The target is an acyltransferase from Eubacteriales, or possibly one domain of it: MYGADIILFNGACLKLGRDSFINSDCKIRCHKQIVIGNDCAISHDFTIMDSDAHELCGNRNTKPVYIGNHVWIGTRVTVLSGVNIGDGAVVAAGALVTNDVPAGALVGGVPAHIIREKVEWEK

The starting design is a 66-residue minibinder: SPRRREVVLPVRGDRVDFRDPEVRAAILEALGEAALAELRRLRLRVPPAPYLAIIATDDSIELVNQ

Modelled complex:
């Protein structure tokens, strides 16, 4: 069984750009808004969510997630609520992305941090 | 200029089965074969929802739980 496993909760919107194939074993949990731009390369076991799922201190943090164009996502990456990933960024395998990623940057780690400020990559 | 097309599908239970003949026919008529081919790759749940809106352009597919 192929394709992304998507839960699109009441009132939520998911937008998928052109040429951004989302492989099997990817999980998308959308409570408000997730946007994935064009020409992205997304590896398997990717997880993205725009909400913390459970309340923390009486509140649930739900903030849109935006992935720009030409973004390379490594295997087993997790992107959390409120994150903006800039165009051309690269996210190393296994990263936990909790903060914005500047356009063209290479980030990695748990939590992710900038490894290199500018990279270029081709599909 | 990019042409925007839309279809609104009733949701039974908590999922939309893009292989269902009635769903397939609605998507084909409103959005075309290319959109159906992409959508059939998705495993989509939409709880709780009475309707799913799908908006397709040359550049994107957008799914909205209404």
């Amino acid at each position: 069984m192929y394709g992304a496993d998507i839960i699109l909760f009441n009132g939520a919107c998911l937008k998928l750009g052109r040429d951004s194939f989302i492989n099997s074993d990817c999980k998308i949990r959308c409570h408000k808004q997730i946007v994935i731009g064009n020409d992205c390369a997304i590896s398997h076991d990717f997880t993205i969510m725009d909400s913390d799922a459970h309340e923390l201190c009486g509140n649930r943090n739900t903030k849109p997630v935006y992935i720009g164009n030409h973004v390379w996502i490594g295997t087993r990456v997790t992107v959390l609520s409120g994150v903006n990933i800039g165009d051309g960024a690269v996210v190393a395998a296994g990263a936990l992305v909790t903060n914005d990623v500047p356009a063209g940057a290479l980030v990695g780690g748990v939590p992710a941090h900038i490894i290199r400020e500018k990279v270029e990559w081709e599909k | 200029s990019p042409r925007r097309r839309e279809v609104v599908l009733p949701v039974r239970g908590d999922r939309v089965d893009f292989r269902d003949p009635e769903v397939r026919a609605a998507i084909l008529e409103a959005l075309g074969e290319a959109a159906l081919a992409e959508l059939r790759r998705l495993r989509l749940r939409v709880p709780p929802a009475p309707y799913l809106a799908i908006i397709a352009t040359d550049d994107s597919i957008e799914l909205v739980n209404q």

The site is a set of strands and loops near the start of the target's chain, and the binder meets it with two strands of its own. Binder Arg43 and Arg45 form backbone hydrogen bonds with target Ala4, Ile6 and Leu8. The binder stretch from Asp59 to Asn65 pairs with the target backbone from Arg18 back to Gly11.

Every structure and binding outcome here is computed, not measured. Each round alters the running best and is compared with it.

## Round 1: positions 13 and 42

Do p.Gly13Asn and p.Leu42His together improve affinity for the target? Yes, predicted affinity improves, and both changes enter the running best.

Binder Leu42, in a loop, rests against target Ile6. Histidine keeps that contact, adds target Gly3 and Ala4, and hydrogen bonds to the Ala4 backbone. Binder Pro47 also gains a backbone bond to target Asn10. Binder loop position 13 makes no steady contact either way, so histidine is the likelier contributor, though this pair cannot establish that.

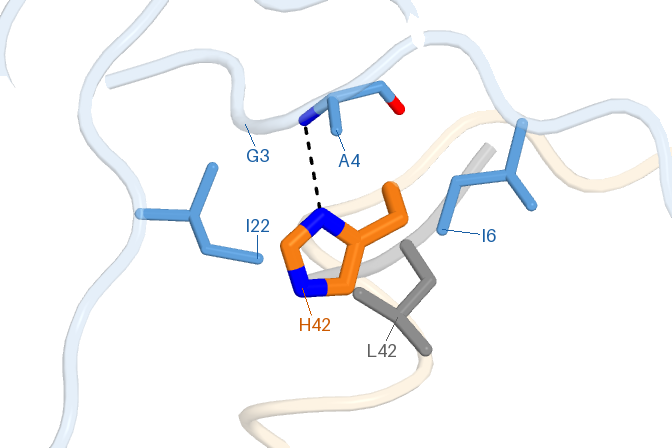
The p.Leu42His change, with the old side chain gray, the new one orange, and target Gly3, Ala4, Ile6 and Ile22 blue. In every panel, a dashed line is a polar contact in that particular model; the text counts only contacts that most of the models share.

## Round 2: position 46

Is the p.Val46Ala variant better, worse or tied? Far worse, by prediction.

Binder Val46 sits in the loop just after strand 2, against target Leu8. With alanine, the binder can no longer be placed confidently. The smaller side chain may give up both hydrophobic contact and valine's preference for an extended backbone.

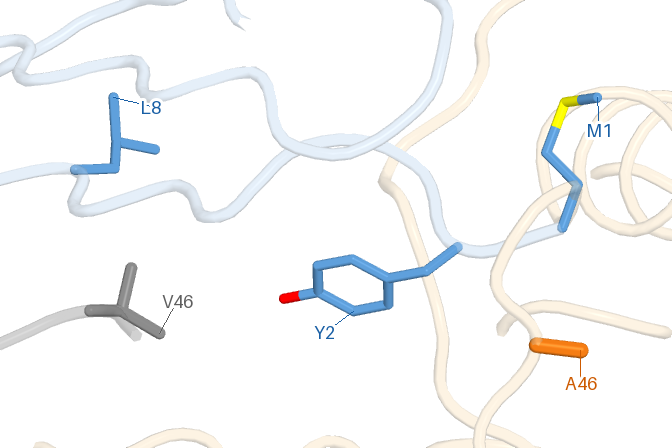
The p.Val46Ala variant laid onto the earlier pose, with target Met1, Tyr2 and Leu8.

## Round 3: position 59

Does p.Asp59Met compromise recognition of the target? Yes, predicted recognition is badly compromised.

From its loop, binder Asp59 holds target Arg18 through backbone hydrogen bonding and a salt bridge. Methionine has no charge to offer the arginine, which may be why no reliable binding arrangement emerges.

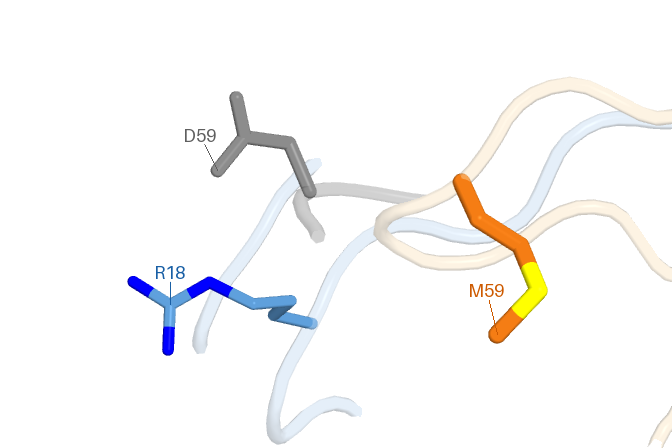
The p.Asp59Met variant laid onto the earlier pose, beside target Arg18.

## Round 4: positions 42 and 62

What impact do p.His42Trp and p.Glu62Met have on binding? Most likely a negligible one, as modelled, so neither is kept.

At binder position 42, tryptophan gives up target Gly3 and Ala4, keeps Ile6 and reaches Leu16. In strand 4, binder Met62 lies against target Cys13 and Lys15 just as glutamate does. New hydrophobic contact may offset the lost hydrogen bond, although the two changes could also mask each other.

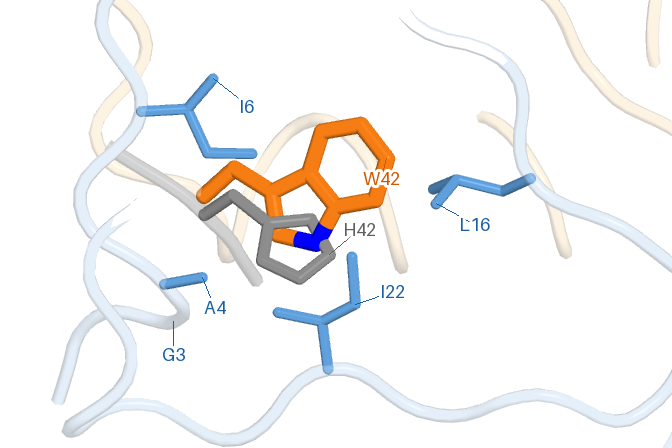
The p.His42Trp change among target Gly3, Ala4, Ile6, Leu16 and Ile22.

## Round 5: position 46

Does p.Val46Pro raise, lower or preserve binding? It lowers predicted binding sharply.

Where valine touches target Leu8, proline leaves the whole placement uncertain. Proline restricts the backbone and lacks an amide hydrogen, so it plausibly disturbs the strand pairing next door at binder Arg45.

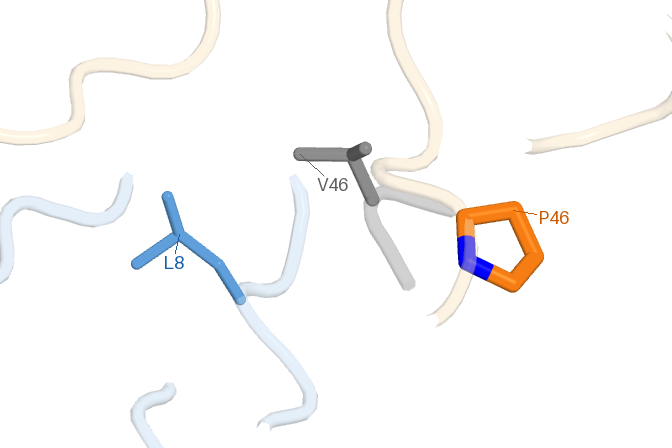
The p.Val46Pro variant overlaid on the earlier pose, next to target Leu8.

## Round 6: positions 48 and 59

Can p.Pro48Ser with p.Asp59Glu improve affinity? No, computed affinity drops steeply.

In the running best, binder Pro48 hydrogen bonds through its backbone to target Asn10, and binder Asp59 pairs with target Arg18. The variant yields no trustworthy complex. Glutamate keeps the charge but may reach too far, or serine may alter its own loop. The effects cannot be separated here.

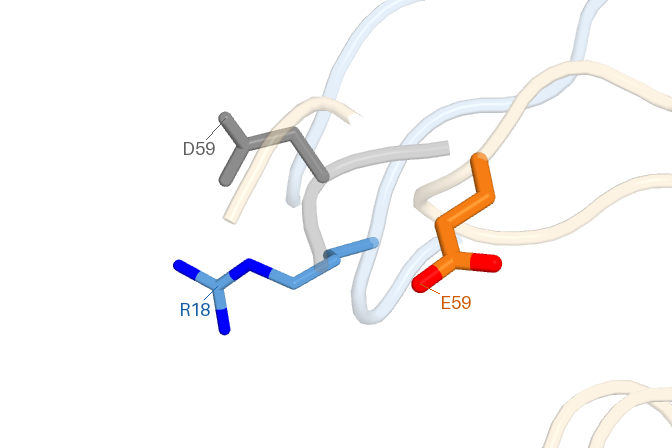
The p.Asp59Glu change overlaid on the earlier pose, with target Arg18.

## Round 7: position 46

Does p.Val46Lys come out ahead, behind or level? Far behind in predicted binding.

Lysine still touches target Leu8, but neighbouring binder Pro47 loses its backbone bond to target Asn10. Reaching Leu8 is evidently not enough. Taken with alanine and proline, this suggests that valine's compact, branched shape helps set the course of the loop.

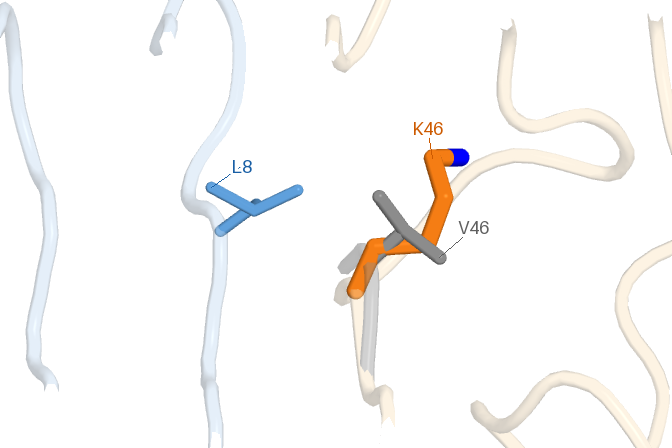
The p.Val46Lys change beside target Leu8.

## Round 8: position 65

Does recognition suffer with p.Asn65Leu? Yes, it is predicted to suffer greatly.

Binder Asn65, in strand 4, hydrogen bonds to the backbone of target Leu8 and Phe9 and pairs its own backbone with target Gly11 and Ala12. Leucine is similar in size, but its side chain cannot hydrogen bond. That loss probably explains why the variant finds no convincing position on the target.

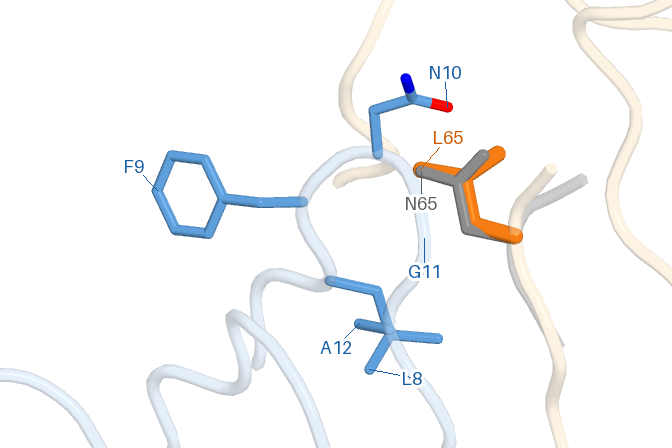
The p.Asn65Leu change with target Leu8, Phe9, Asn10, Gly11 and Ala12.

## Round 9: positions 62 and 65

How do p.Glu62Asp and p.Asn65Leu together affect binding? Very negatively, the prediction says.

Again the binder's placement is unresolved. Aspartate shortens the binder side chain lying along target Cys13 and Lys15, and it does not rescue the leucine. Since p.Asn65Leu is so damaging alone, this round says little about aspartate itself.

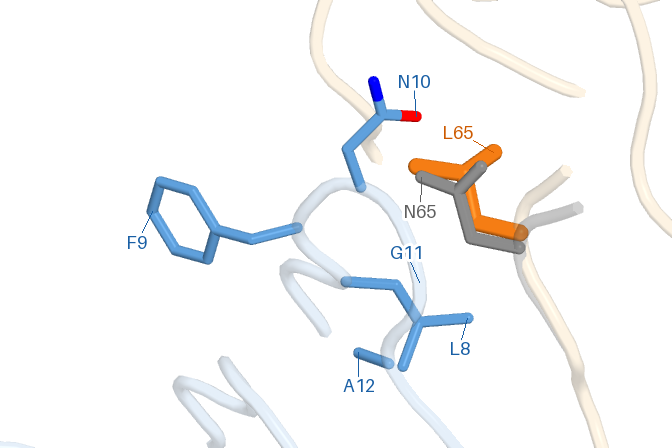
The p.Asn65Leu change in the paired variant, with target Leu8 through Ala12.

## Round 10: position 41

Is binding raised, lowered or preserved by p.Arg41Met? Lowered, and by a large predicted margin.

In the running best, Arg41 of binder helix 2 hydrogen bonds to the backbone at target Gly3 and Ile22. Methionine only grazes target Met1, and binder His42 loses its hold on target Gly3 and Ala4. Arginine's long, polar side chain may help seat this whole corner.

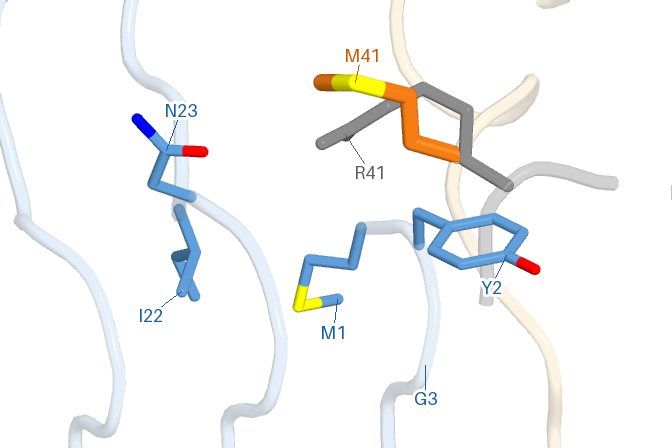
The p.Arg41Met change with target Met1, Tyr2, Gly3, Ile22 and Asn23.

## Round 11: positions 46 and 47

Does affinity improve with p.Val46Tyr and p.Pro47Tyr? No, modelled affinity falls a long way.

Binder Tyr46 still meets target Leu8. Binder Tyr47 keeps target Ile7 and Asn10, loses Phe9 and adds a backbone bond to Leu8. Elsewhere, binder Arg43 gains a salt bridge to target Asp5, while binder His42 stops packing against target Ala4. These mixed shifts do not explain so large a fall, though two bulky rings might strain the loop.

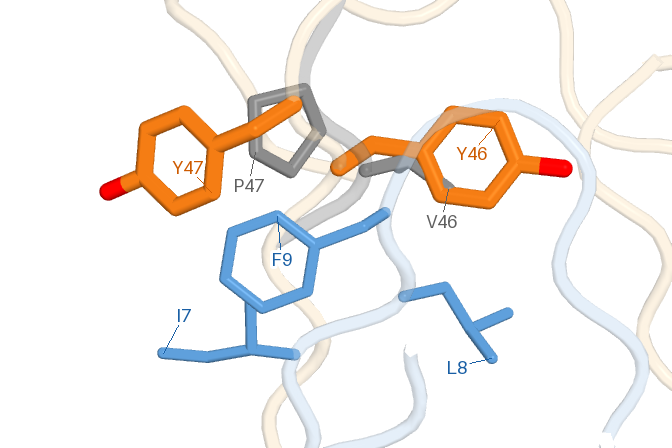
The p.Val46Tyr and p.Pro47Tyr changes with target Ile7, Leu8 and Phe9.

## Round 12: positions 59 and 63

Is the combination of p.Asp59Thr and p.Leu63Ser better, worse or a tie? Much worse, as computed.

No dependable complex is predicted. Threonine removes the charge facing target Arg18, while serine removes the hydrophobic side chain that binder strand 4 lays against target Leu14. Either loss, or both, could be responsible.

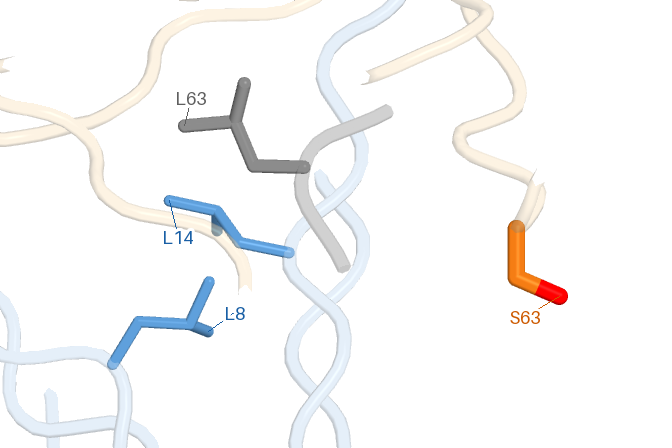
The p.Leu63Ser change laid onto the earlier pose, with target Leu8 and Leu14.

## Round 13: position 62

Is recognition compromised by p.Glu62Phe? Yes, modelled recognition is severely weakened.

Binder Glu62 lies across target Cys13 and Lys15, and with phenylalanine the docking becomes uncertain. Methionine is tolerated here in round 4, albeit with a second change, so a long, flexible side chain may matter more than charge. A rigid ring seems a poor substitute.

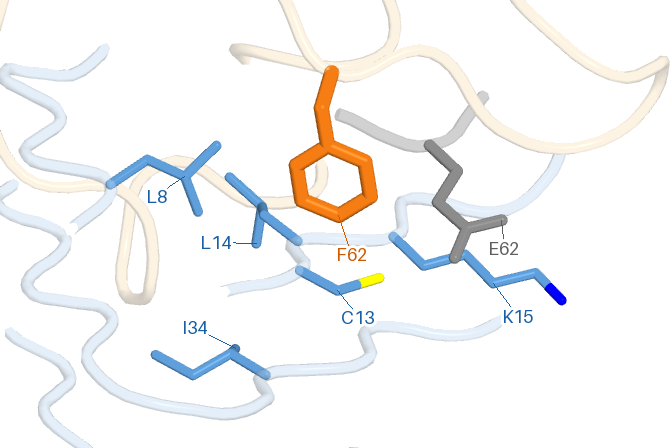
The p.Glu62Phe variant overlaid on the earlier pose, with target Leu8, Cys13, Leu14, Lys15 and Ile34.

## Round 14: position 48

How would you describe the effect of p.Pro48Gly on binding? Positive, according to the prediction, and the change joins the running best.

Glycine keeps the backbone hydrogen bond to target Asn10. Binder His42 now reaches target Ile22 and binder Val64 regains target Cys13, although binder Val46 leaves target Leu8. Swapping a rigid residue for a flexible one may let the loop relax and both strands settle.

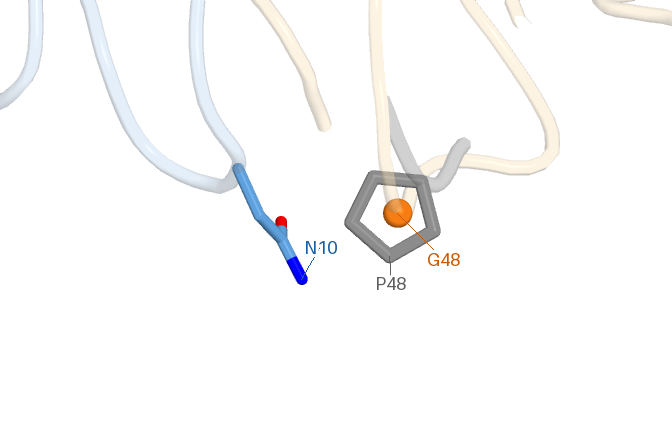
The p.Pro48Gly change beside target Asn10.

## Round 15: position 44

Does p.Leu44Phe strengthen, weaken or preserve binding? It roughly preserves predicted binding and is not carried forward.

Both side chains extend from binder strand 2 to target Ile6. Binder Leu63 picks up target Leu8, but binder Arg41 loses contacts with target Tyr2 and Gly3, and binder Pro47 loses its bond to target Asn10. The larger ring appears to bring no net benefit.

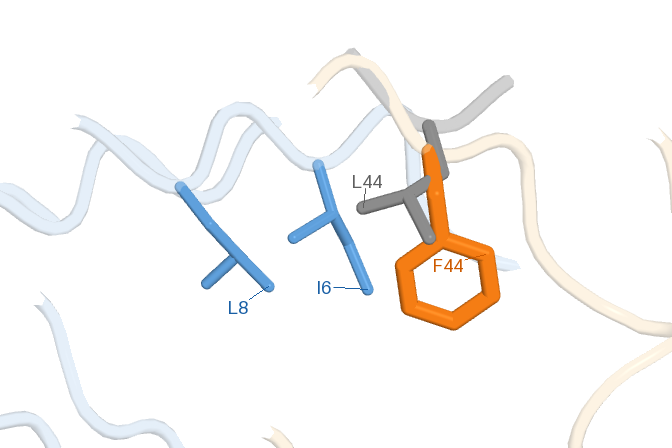
The p.Leu44Phe change with target Ile6 and Leu8.

## Round 16: position 44

Does p.Leu44Val improve the binder's affinity? Yes, expected affinity rises, and this variant becomes the running best.

Valine still rests on target Ile6. Binder Arg41 loses contacts with target Gly3 and Ile22, and binder Pro47 its bond to target Asn10, so the contacts do not account for the gain. One possibility is that valine, branched close to the backbone, favors a strand more than leucine or phenylalanine does.

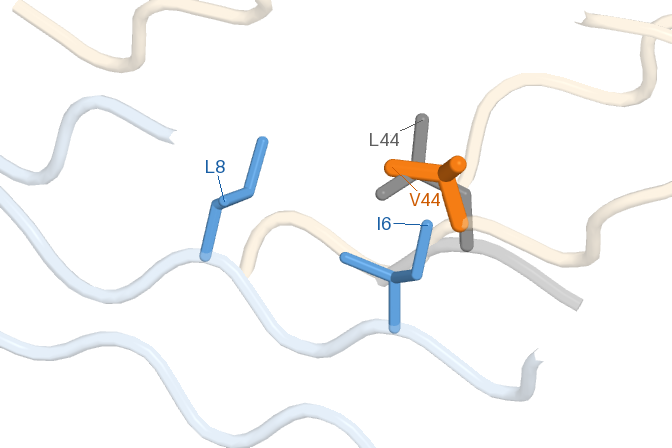
The p.Leu44Val change with target Ile6 and Leu8.

## Round 17: positions 42 and 43

Do p.His42Ile and p.Arg43Lys leave the design better, worse or level? Far worse in the prediction.

Binder Ile42 keeps only target Ile6, losing Gly3, Ile22 and the hydrogen bond to Ala4. Binder Lys43 retains arginine's backbone pairing. New contacts from binder Val44 to target Leu8 and binder Asn65 to target Asn10 do not compensate. The losses point toward isoleucine, but lysine may contribute too.

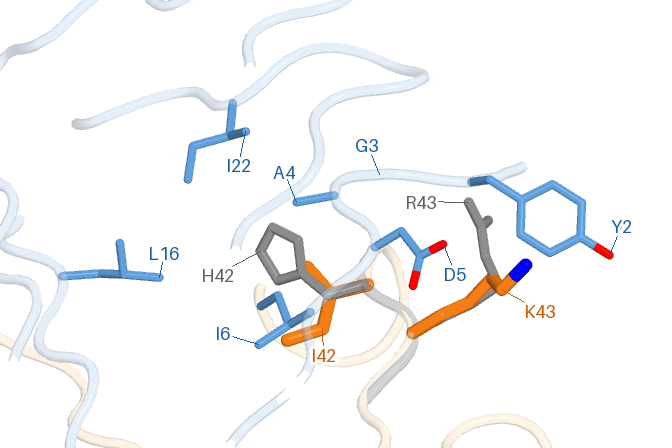
The p.His42Ile and p.Arg43Lys changes with target Tyr2 through Ile6, Leu16 and Ile22.

## Round 18: position 63

Does p.Leu63Phe impair recognition of the target? No, predicted recognition is essentially unaffected, and leucine stays.

Phenylalanine keeps the contact with target Leu8 and the backbone bond to Leu14, and adds packing against Leu14 and Leu16. Binder Leu52 also reaches target Leu8. Meanwhile binder His42 loses target Ile22, and binder Asn65 stops packing against target Phe9. The hydrophobic patch seems to accept a ring, with gains and losses perhaps cancelling.

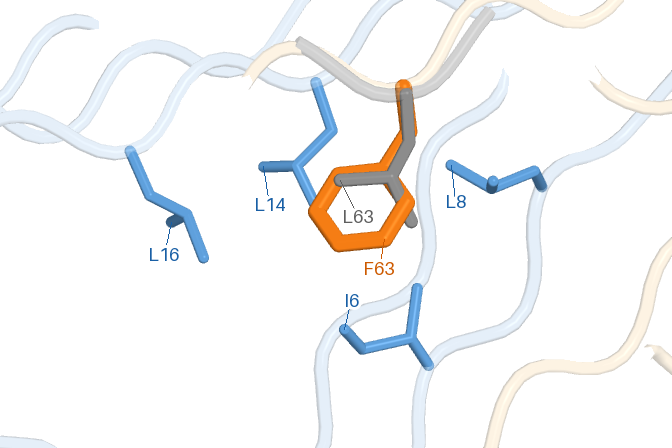
The p.Leu63Phe change among target Ile6, Leu8, Leu14 and Leu16.

## What this target wants

The best design overall comes from round 16 and carries p.Gly13Asn, p.Leu42His, p.Leu44Val and p.Pro48Gly. Its interface is modelled confidently, and its predicted binding is far better than that of the starting design.

Its sequence is: SPRRREVVLPVRNDRVDFRDPEVRAAILEALGEAALAELRRHRVRVPGAPYLAIIATDDSIELVNQ

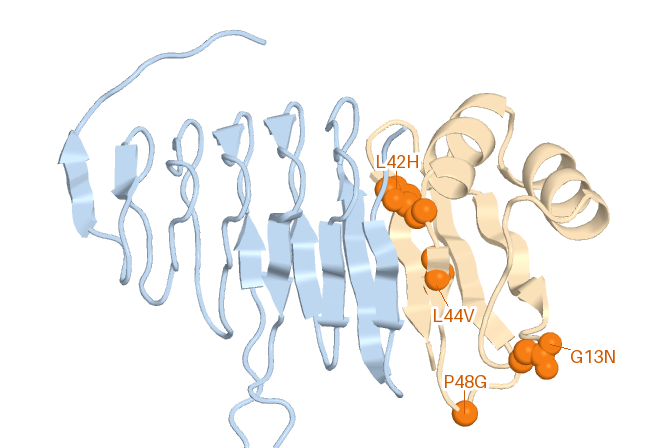
The whole final complex, with the target pale blue, the binder pale orange, and side chains that differ from the start as orange spheres.

The predictions favor a binder that pairs backbone to backbone along two stretches: binder positions 43 to 45 against target Ala4 to Leu8, and binder positions 59 to 65 against target Arg18 to Gly11. The second stretch does best with a polar anchor at each end, aspartate at 59 for target Arg18 and asparagine at 65 for the backbone of target Leu8 and Phe9. Between them, binder position 62 appears to suit a long, flexible side chain, and 63 a hydrophobic one such as leucine or phenylalanine.

Around the first stretch, the predictions favor binder arginine at 41, valine at 44 and 46, and glycine at 48. Histidine is the choice at 42, and tryptophan seems tolerated, though both are seen only in paired changes.

The changes to avoid, on these predictions, are methionine at binder position 41 or 59, phenylalanine at 62, leucine at 65, and alanine, proline or lysine at 46. Extra bulk at 44 or 63 earns nothing. The modelled interface seems to reward well-placed polar groups and a suitable backbone shape more than larger side chains.